Designing a minibinder against a pyridoxamine 5'-phosphate oxidase family protein

The target was a pyridoxamine 5'-phosphate oxidase family protein from Pseudomonadota.

Target sequence: MSQVESVQEVLQRLLASQRYAVLATDSAGQPYASLMAFVISDDLRQLTLMTERSTHKYANLRSNPRVALFIDNRENVGADTRDAVAVTALGEAEEVAGEEEVRLRSGYLSRHPYLESFAGSASCAVVRVRLSSYVVVRRFEEVLEWRPGD

Starting binder sequence: SALSEKELKELADAMAEAGEKNLEKFVKEFESLAKHGFISKDAAKQIIKIVKSYVKNPSEKTKKEAIEKLVEVFKKEFSSMQLLFLYSLFN

Folding the sequences together gives this model.
């Protein structure tokens, strides 16, 4: 029992170690993928992104808030078959404003200080993704699922 | 590299346009990337110099020259991961 790692423990370790996710967005049935710096909440229920409002991904998430995120730790080496973890997270994206925007922007900048000029720009939106499910694949074969909203 | 020749030119074009729109912001962004070690200081200086030169005398000819020089810096100084991330920041 104590030796069996929960799916939440796997997620905590992966998401603490990774800084970037692939964000999948959609408009009118056309998917678009982009590489995004992110911050995950401690309870794994929401994720923070930032993007200029002029980007394709922002336009997409405004027309369709349903998004996917893919995060992994693969190194593209043989040990990946033993050590790699990959996650697909599904959720809904919403731009935030007010005090919540300030708080989330601050946390994002703390995690990604190299984006300080970008994250401080008024043209840059703070986007919260409320996560509804995680599918975790380990060792290229083991599949775990967690639905935080259930 | 992870970006095609076309995509590298698109990134360079976006940088030139960003510099033309607000040079001070563009310079601060690249100085911050270098300060925090995301890119080398030399790479940041080269990018900033090229964009400043274009913004000082903007024309179709100088924009094409800036794009070519930026693409050379991308190929020489940047990893595929850095390029993919920069591409996302501008597109």

All structures and binding effects described here were predicted by computation rather than measured.

Trial 1 introduced Glu29Phe, Leu33Pro and Phe85Tyr, and the variant's predicted binding fell far short of the starting design's. Originally, Glu29 and Leu33 in the binder's second helix had rested against target Ser117 and Tyr114, respectively, while Phe85 in its fifth helix lay among target Tyr20, Ala37, Tyr114 and Leu115. The variant could not be placed reliably on the target, so its contacts were unknown. Proline disrupts helical hydrogen bonding, and tyrosine would bring a hydroxyl into largely nonpolar surroundings, but no single substitution could be blamed.

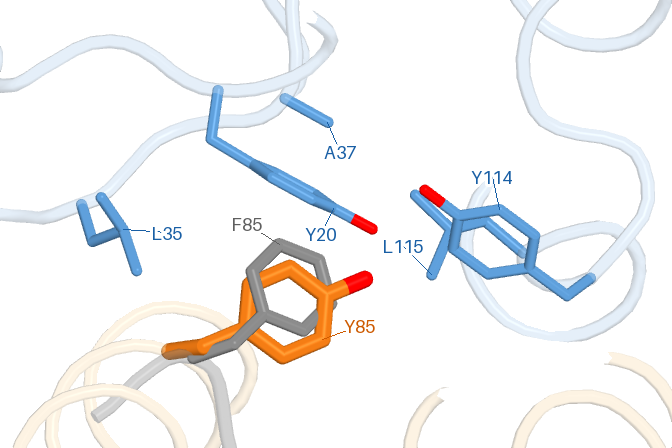
Phe85Tyr is shown near target Tyr20, Tyr114 and Leu115, with the old side chain in gray, the new one in orange and the target's residues in blue. Here and below, any dashes link polar atoms that lie close in one sampled model; some don't hold up in repeat predictions, and the text doesn't count them.

Trial 2 combined Ser32Pro, Ser88Trp and Leu89Ile, and the variant performed far worse in the prediction than the starting design. Binder Ser32 had hydrogen-bonded to target Glu116 and the backbone of Tyr114. In the fifth helix, Ser88 had bonded to target Lys57 and the backbone of Leu35, and Leu89 had leaned on target Leu115 and Phe118. Again no dependable binding arrangement emerged. Another proline in a helix and a bulky ring in place of a small polar group were both plausible causes.

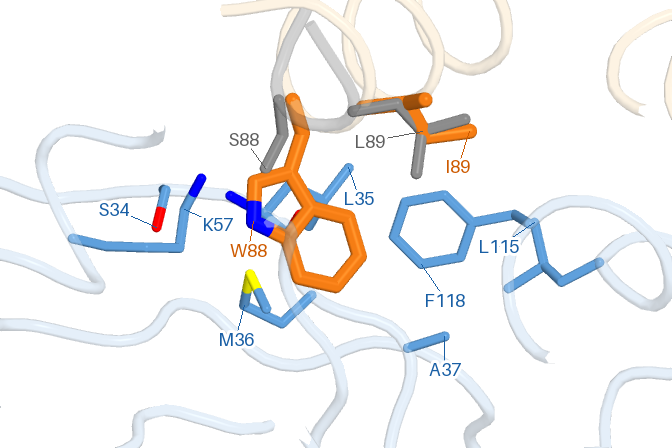
Ser88Trp and Leu89Ile are shown near target Leu35, Lys57, Leu115 and Phe118, with the variant superimposed on the earlier design's pose.

Trial 3 tested Phe85Glu alone, and the predicted affinity sank far below that of the starting design. The binder's phenyl ring had been nestled among target Tyr20, Ala37, Tyr114 and Leu115, and with glutamate there the model found no convincing complex. Burying a carboxylate among aromatic and aliphatic groups strips it of water without supplying a charged partner. That cost, together with the missing ring, probably explained the loss.

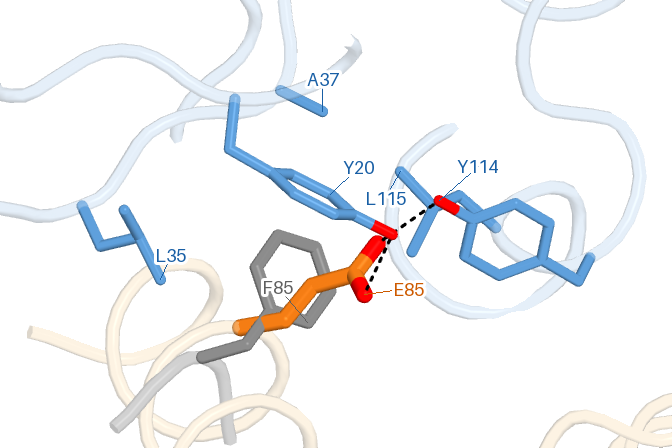
Phe85Glu is shown with target Tyr20, Leu35, Ala37, Tyr114 and Leu115.

In trial 4, with Lys28Ala, Glu29Asn and Ser88Ala, the binder was predicted to end up binding worse. Binder Lys28 had only grazed target Ser117, and Glu29 had sat near the like charge of target Glu52. Removing that repulsion might have helped, but alanine at position 88 lacked the hydroxyl that had bonded to target Leu35 and Lys57. The variant's placement was too uncertain to test either idea, and the starting design remained the best design so far.

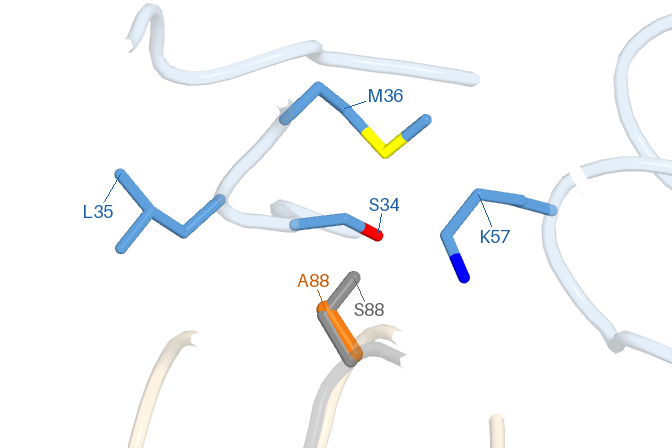
Ser88Ala is shown with target Ser34, Leu35, Met36 and Lys57.

Following Leu8Gln, Glu29Thr and Asn91Val in trial 5, the modelled complex showed improved binding. Thr29 removed the binder's negative charge near target Glu52, lay against Phe118 and hydrogen-bonded to its backbone. Binder Lys25 also gained contact with target Phe118 and a hydrogen bond to Ser121. Position 8, in the first helix, had no lasting contact before or after. At the binder's C terminus, Val91 kept the backbone-to-backbone hydrogen bond with target His56, which did not require asparagine's side chain.

Threonine, with both a hydroxyl and a methyl group, offered the most visible explanation, although it was not tested alone. All three substitutions were carried forward.

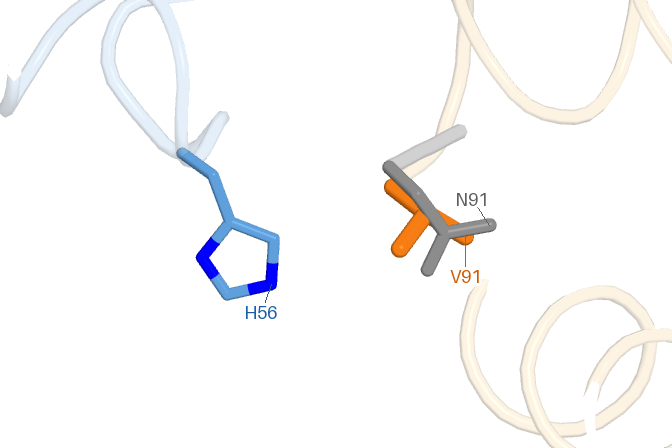
Asn91Val is shown beside target His56.

Trial 6 made Lys25Asn, Lys28Gly and Met81Phe, and the variant's predicted binding surpassed that of the best design so far. Binder Lys25 had formed a salt bridge with target Glu52 and hydrogen bonds to Phe118, Ser121 and Ser123. Asn25 gave these up and bonded to the backbone of target Ser117, while Gly28 reached the same serine through its own backbone. In the fifth helix, Met81 had only brushed target Leu35, whereas Phe81 lay against both Leu35 and Tyr20.

Closer approach of the second helix and better nonpolar packing may each have contributed. The salt bridge was evidently dispensable in this combination, which became the best design so far.

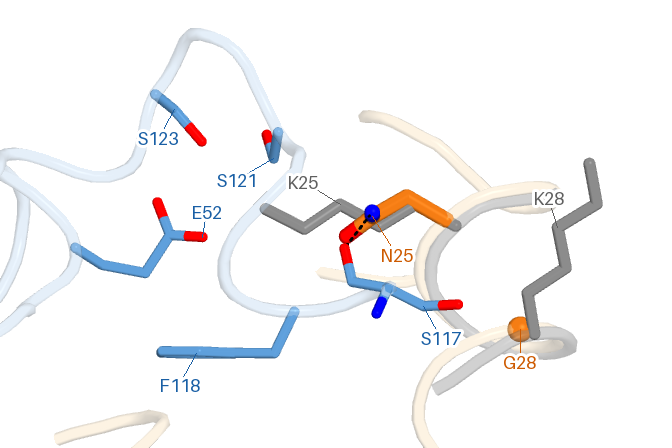
Lys25Asn and Lys28Gly are shown with target Glu52, Ser117, Phe118, Ser121 and Ser123.

Trial 7 brought in His36Asp, Phe81Arg and Leu84Val, and the variant was computed to perform far worse against the target than the best design so far. Binder His36 had covered target Pro113 and Tyr114, but Asp36 reached only the tyrosine. Arg81 lost target Tyr20 and scarcely met Leu35, although Val84 made firmer contact with Leu35 than Leu84 had. Binder Gly28 and Ser32 also lost their hydrogen bonds to the target. Exchanging rings for charged groups beside nonpolar surfaces probably loosened both helices.

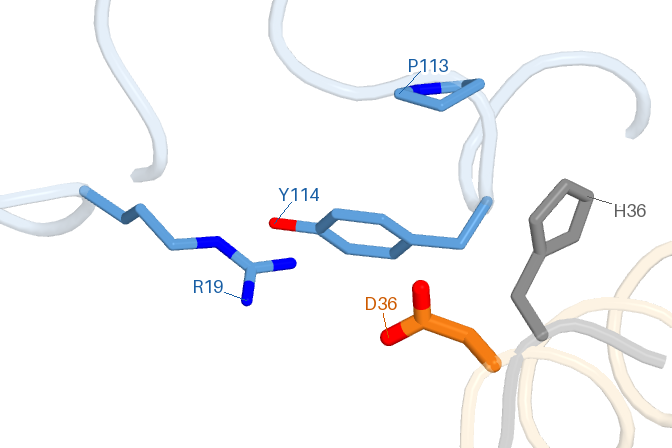
His36Asp is shown with target Arg19, Pro113 and Tyr114.

Trial 8 tested Ser88Asn alone, and the predicted affinity dropped below that of the best design so far. Asn88 still hydrogen-bonded to the backbone of target Leu35, still held Lys57 through its own backbone, and added packing against Ser34 and Leu35. What disappeared was the side-chain hydrogen bond to Lys57. Serine's short hydroxyl appeared to fit this polar site better than a longer amide, and the added surface contact did not compensate.

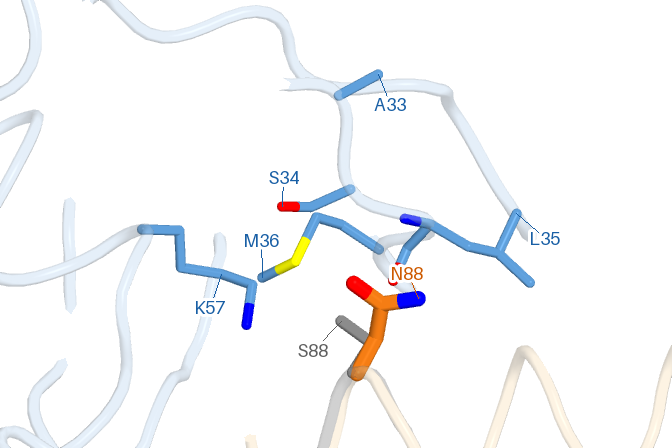
Ser88Asn is shown with target Ala33, Ser34, Leu35, Met36 and Lys57.

In trial 9, with Ser32Gln, Phe81Gly and Ser88Asn, the binder was expected to end up binding far worse. Gln32 exchanged the bond to the backbone of target Tyr114 for bonds to Glu116 and Ser117. Gly81 had no side chain to reach target Tyr20 or Leu35, and Asn88 behaved as in trial 8. Elsewhere, binder Gly28 lost its bond to target Ser117, His36 left Pro113, and Phe85 left Tyr20. The drop exceeded that from Ser88Asn alone, plausibly because removing the ring at position 81 unsettled the surrounding packing, although Gln32 could also have contributed.

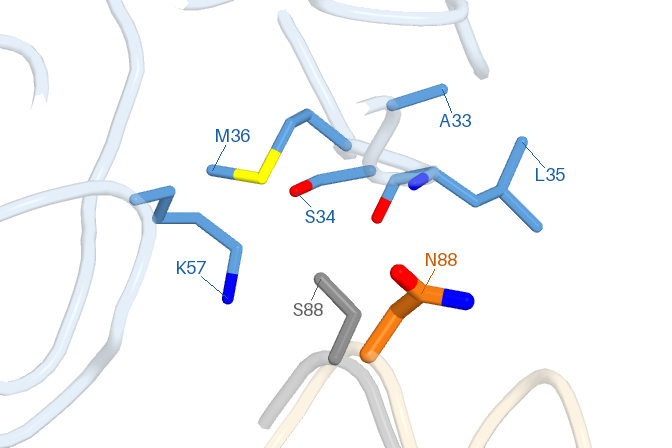
Ser88Asn, one of this trial's substitutions, is shown near target Ser34, Leu35 and Lys57.

Following Asn25Tyr, Phe85Tyr and Leu89Val in trial 10, the modelled complex showed severely impaired binding. Binder Asn25 had bonded to the backbone of target Ser117, Phe85 had contacted target Tyr20, Leu35, Tyr114 and Leu115, and Leu89 had met Leu115 and Phe118. No trustworthy arrangement was found for the variant. Its resemblance to trial 1 cast suspicion on tyrosine at position 85, but that substitution had company both times. Here the shorter, beta-branched valine could also have weakened the helix or its packing.

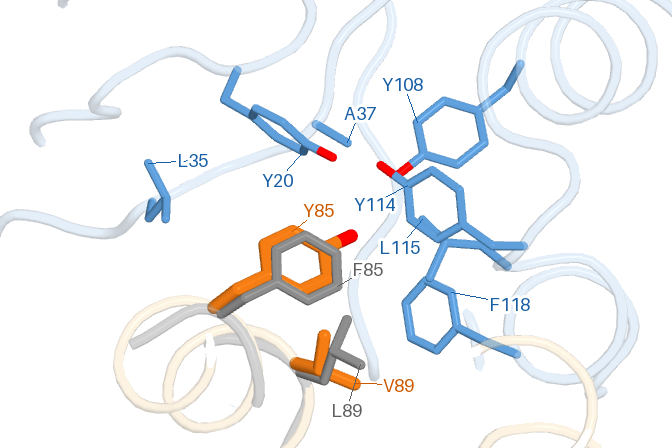
Phe85Tyr and Leu89Val are shown near target Tyr20, Leu35, Tyr114, Leu115 and Phe118.

Trial 11 made only Phe81Tyr, and the variant's predicted binding trailed that of the best design so far. The binder's new ring still touched target Leu35 but no longer lay against Tyr20. Because the side chains differ by just a hydroxyl, aromatic character alone was apparently insufficient. The polar tip may have shifted the ring to stay in contact with water.

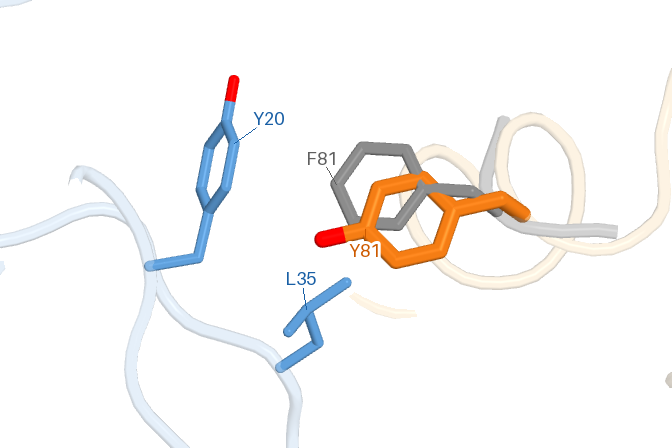
Phe81Tyr is shown with target Tyr20 and Leu35.

Trial 12 tested Ser32Asp, and the variant performed better in the prediction than the best design so far. Binder Ser32 had hydrogen-bonded to the backbone of target Tyr114. Asp32 instead engaged both the backbone and the side chain of target Ser117. A carboxylate can accept hydrogen bonds from a backbone amide and a hydroxyl at once, which probably suited this spot. The gain belonged to this single substitution, and it was carried forward.

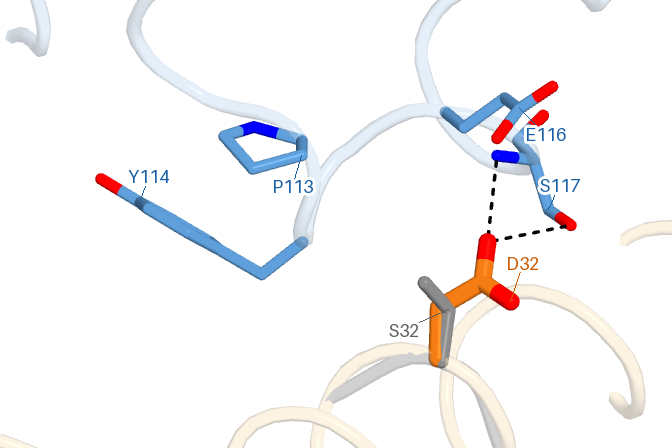
Ser32Asp is shown with target Pro113, Tyr114, Glu116 and Ser117.

Trial 13 introduced Phe78Leu, and the predicted affinity stayed about level with that of the best design so far. Position 78 lay in a binder loop, and neither side chain made a persistent contact with the target. Exchanging one hydrophobic residue for another there apparently mattered little, and Phe78 was retained.

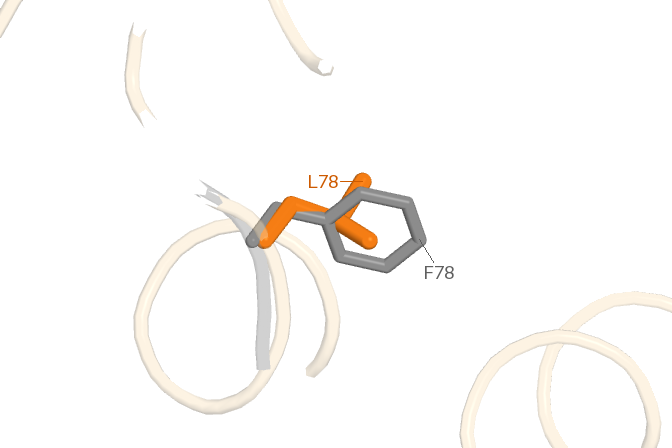
Phe78Leu is shown with no target residue near enough to be drawn.

In trial 14, with His36Tyr and Phe38Met, the binder was predicted to end up binding better. Tyr36 kept histidine's contacts with target Pro113 and Tyr114 while offering a larger ring. In the adjoining binder loop, Phe38 had by this stage only skimmed target Tyr20, whereas the flexible Met38 settled against Tyr114. Binder Phe85 lost its contact with target Leu35. Fuller coverage of Pro113 and Tyr114 may have outweighed that loss, although the two substitutions' shares were unknown. Both entered the best design so far.

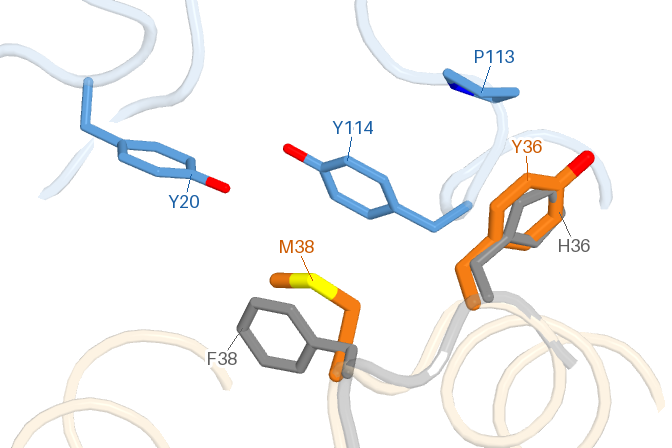
His36Tyr and Phe38Met are shown with target Tyr20, Pro113 and Tyr114.

Following Met38Phe, Lys56Ala and Ser88Gly in trial 15, the modelled complex showed impaired binding. Phe38 gave up methionine's contact with target Tyr114 and made only a glancing one with Tyr20. Binder position 56, in the third helix, had no steady contact either way. Gly88 preserved the backbone bond to target Lys57 but lost serine's side-chain bonds to Leu35 and Lys57. The result fitted a need for that hydroxyl, though the change at position 38 could also have mattered.

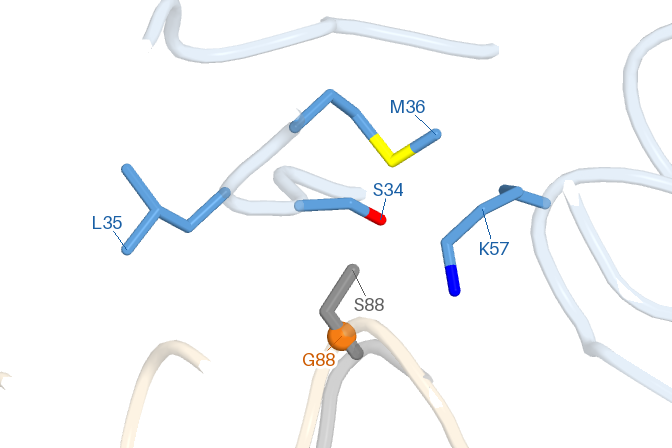
Ser88Gly is shown with target Ser34, Leu35, Met36 and Lys57.

Trial 16 combined the reversions Asp32Ser and Met38Phe, and the variant's predicted binding fell short of the best design so far. Binder Asp32 had rested on target Tyr114 and bonded to Ser117, whereas Ser32 bonded only to target Glu116. This time Phe38 did reach Tyr114, so that contact was not exclusive to methionine. Together with trial 12, this pointed to the loss of aspartate as a likely cause and left methionine's own value unsettled.

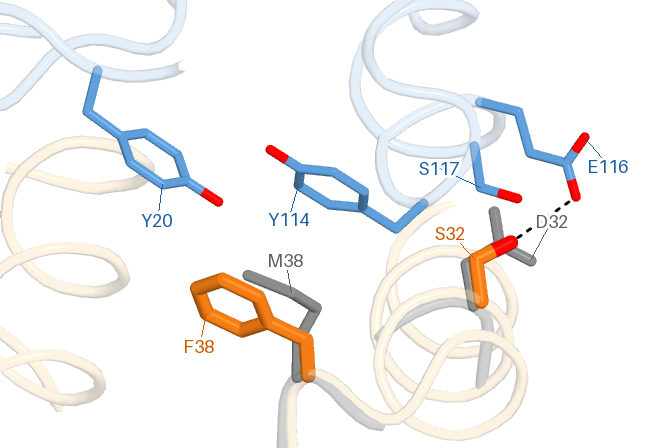
Asp32Ser and Met38Phe are shown with target Tyr20, Tyr114, Glu116 and Ser117.

Trial 17 made Thr29Tyr, Leu33Ile and Leu89Tyr, and the variant was computed to perform far worse than the best design so far. Binder Thr29 and Leu89 had both contacted target Phe118, with Leu89 also meeting Leu115, and Leu33 had lain on target Tyr114. The variant had no reliable placement from which to read contacts. Large rings at both positions may have crowded Phe118, and isoleucine's different branching may have fitted Tyr114 less well.

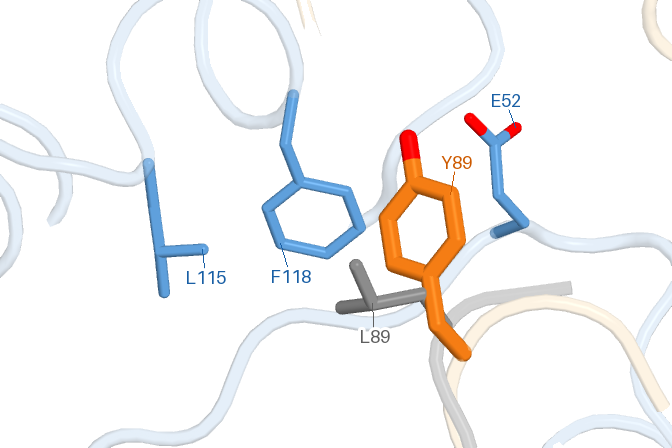
Leu89Tyr is shown with target Glu52, Leu115 and Phe118.

Trial 18 tested Leu89Gly, and the predicted affinity sank below that of the best design so far. The binder's leucine had packed against target Leu115 and Phe118, while glycine made only faint contact with target Glu52, Thr55 and Phe118. Removing the side chain probably left a hydrophobic gap and may also have made the end of the helix less stable.

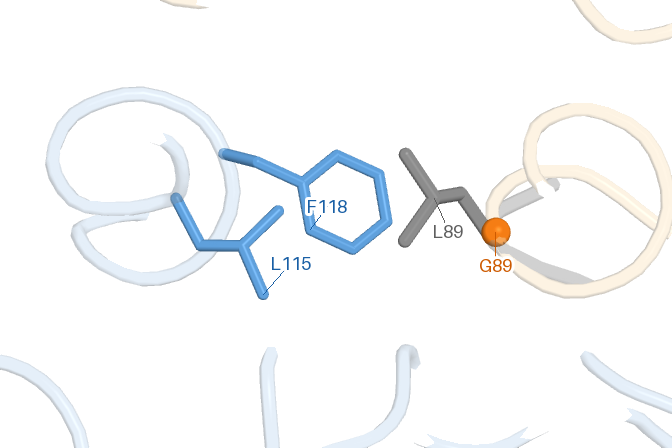
Leu89Gly is shown with target Leu115 and Phe118.

The best design overall was therefore the one from trial 14. It carried Leu8Gln, Lys25Asn, Lys28Gly, Glu29Thr, Ser32Asp, His36Tyr, Phe38Met, Met81Phe and Asn91Val. Its interface was modelled with confidence, and its predicted binding was far better than the starting design's.

Final binder sequence: SALSEKEQKELADAMAEAGEKNLENFVGTFEDLAKYGMISKDAAKQIIKIVKSYVKNPSEKTKKEAIEKLVEVFKKEFSSFQLLFLYSLFV

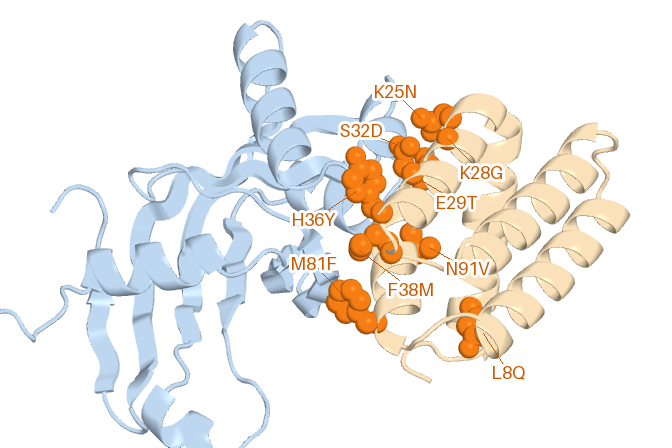
The whole final complex is shown with the target in pale blue, the binder in pale orange and the side chains that differ from the start as orange spheres.

On the binder's fifth helix, the predictions favored nonpolar side chains: Phe81 against target Tyr20 and Leu35, Phe85 against Tyr20, Tyr114 and Leu115, and Leu89 against Leu115 and Phe118. Among them, position 88 did best as a small serine bonding to target Leu35 and Lys57, and position 91 held target His56 through its backbone. Single substitutions argued against a hydroxyl on the ring at 81, a negative charge at 85, a longer amide at 88 and removal of the side chain at 89.

On the second helix, the predictions favored compact polar residues along the backbone of target Ser117 and Phe118. The clearest case was Asp32, with Asn25 and Thr29 supported only in combination. Binder Leu33, Tyr36 and the loop residue Met38 supplied packing around target Tyr114, with Tyr36 also covering Pro113. Prolines within this helix, large rings at 25 or 29 and charges at 36 or 81 appeared only in variants with much poorer predicted binding, so they were best avoided, although none was tested alone.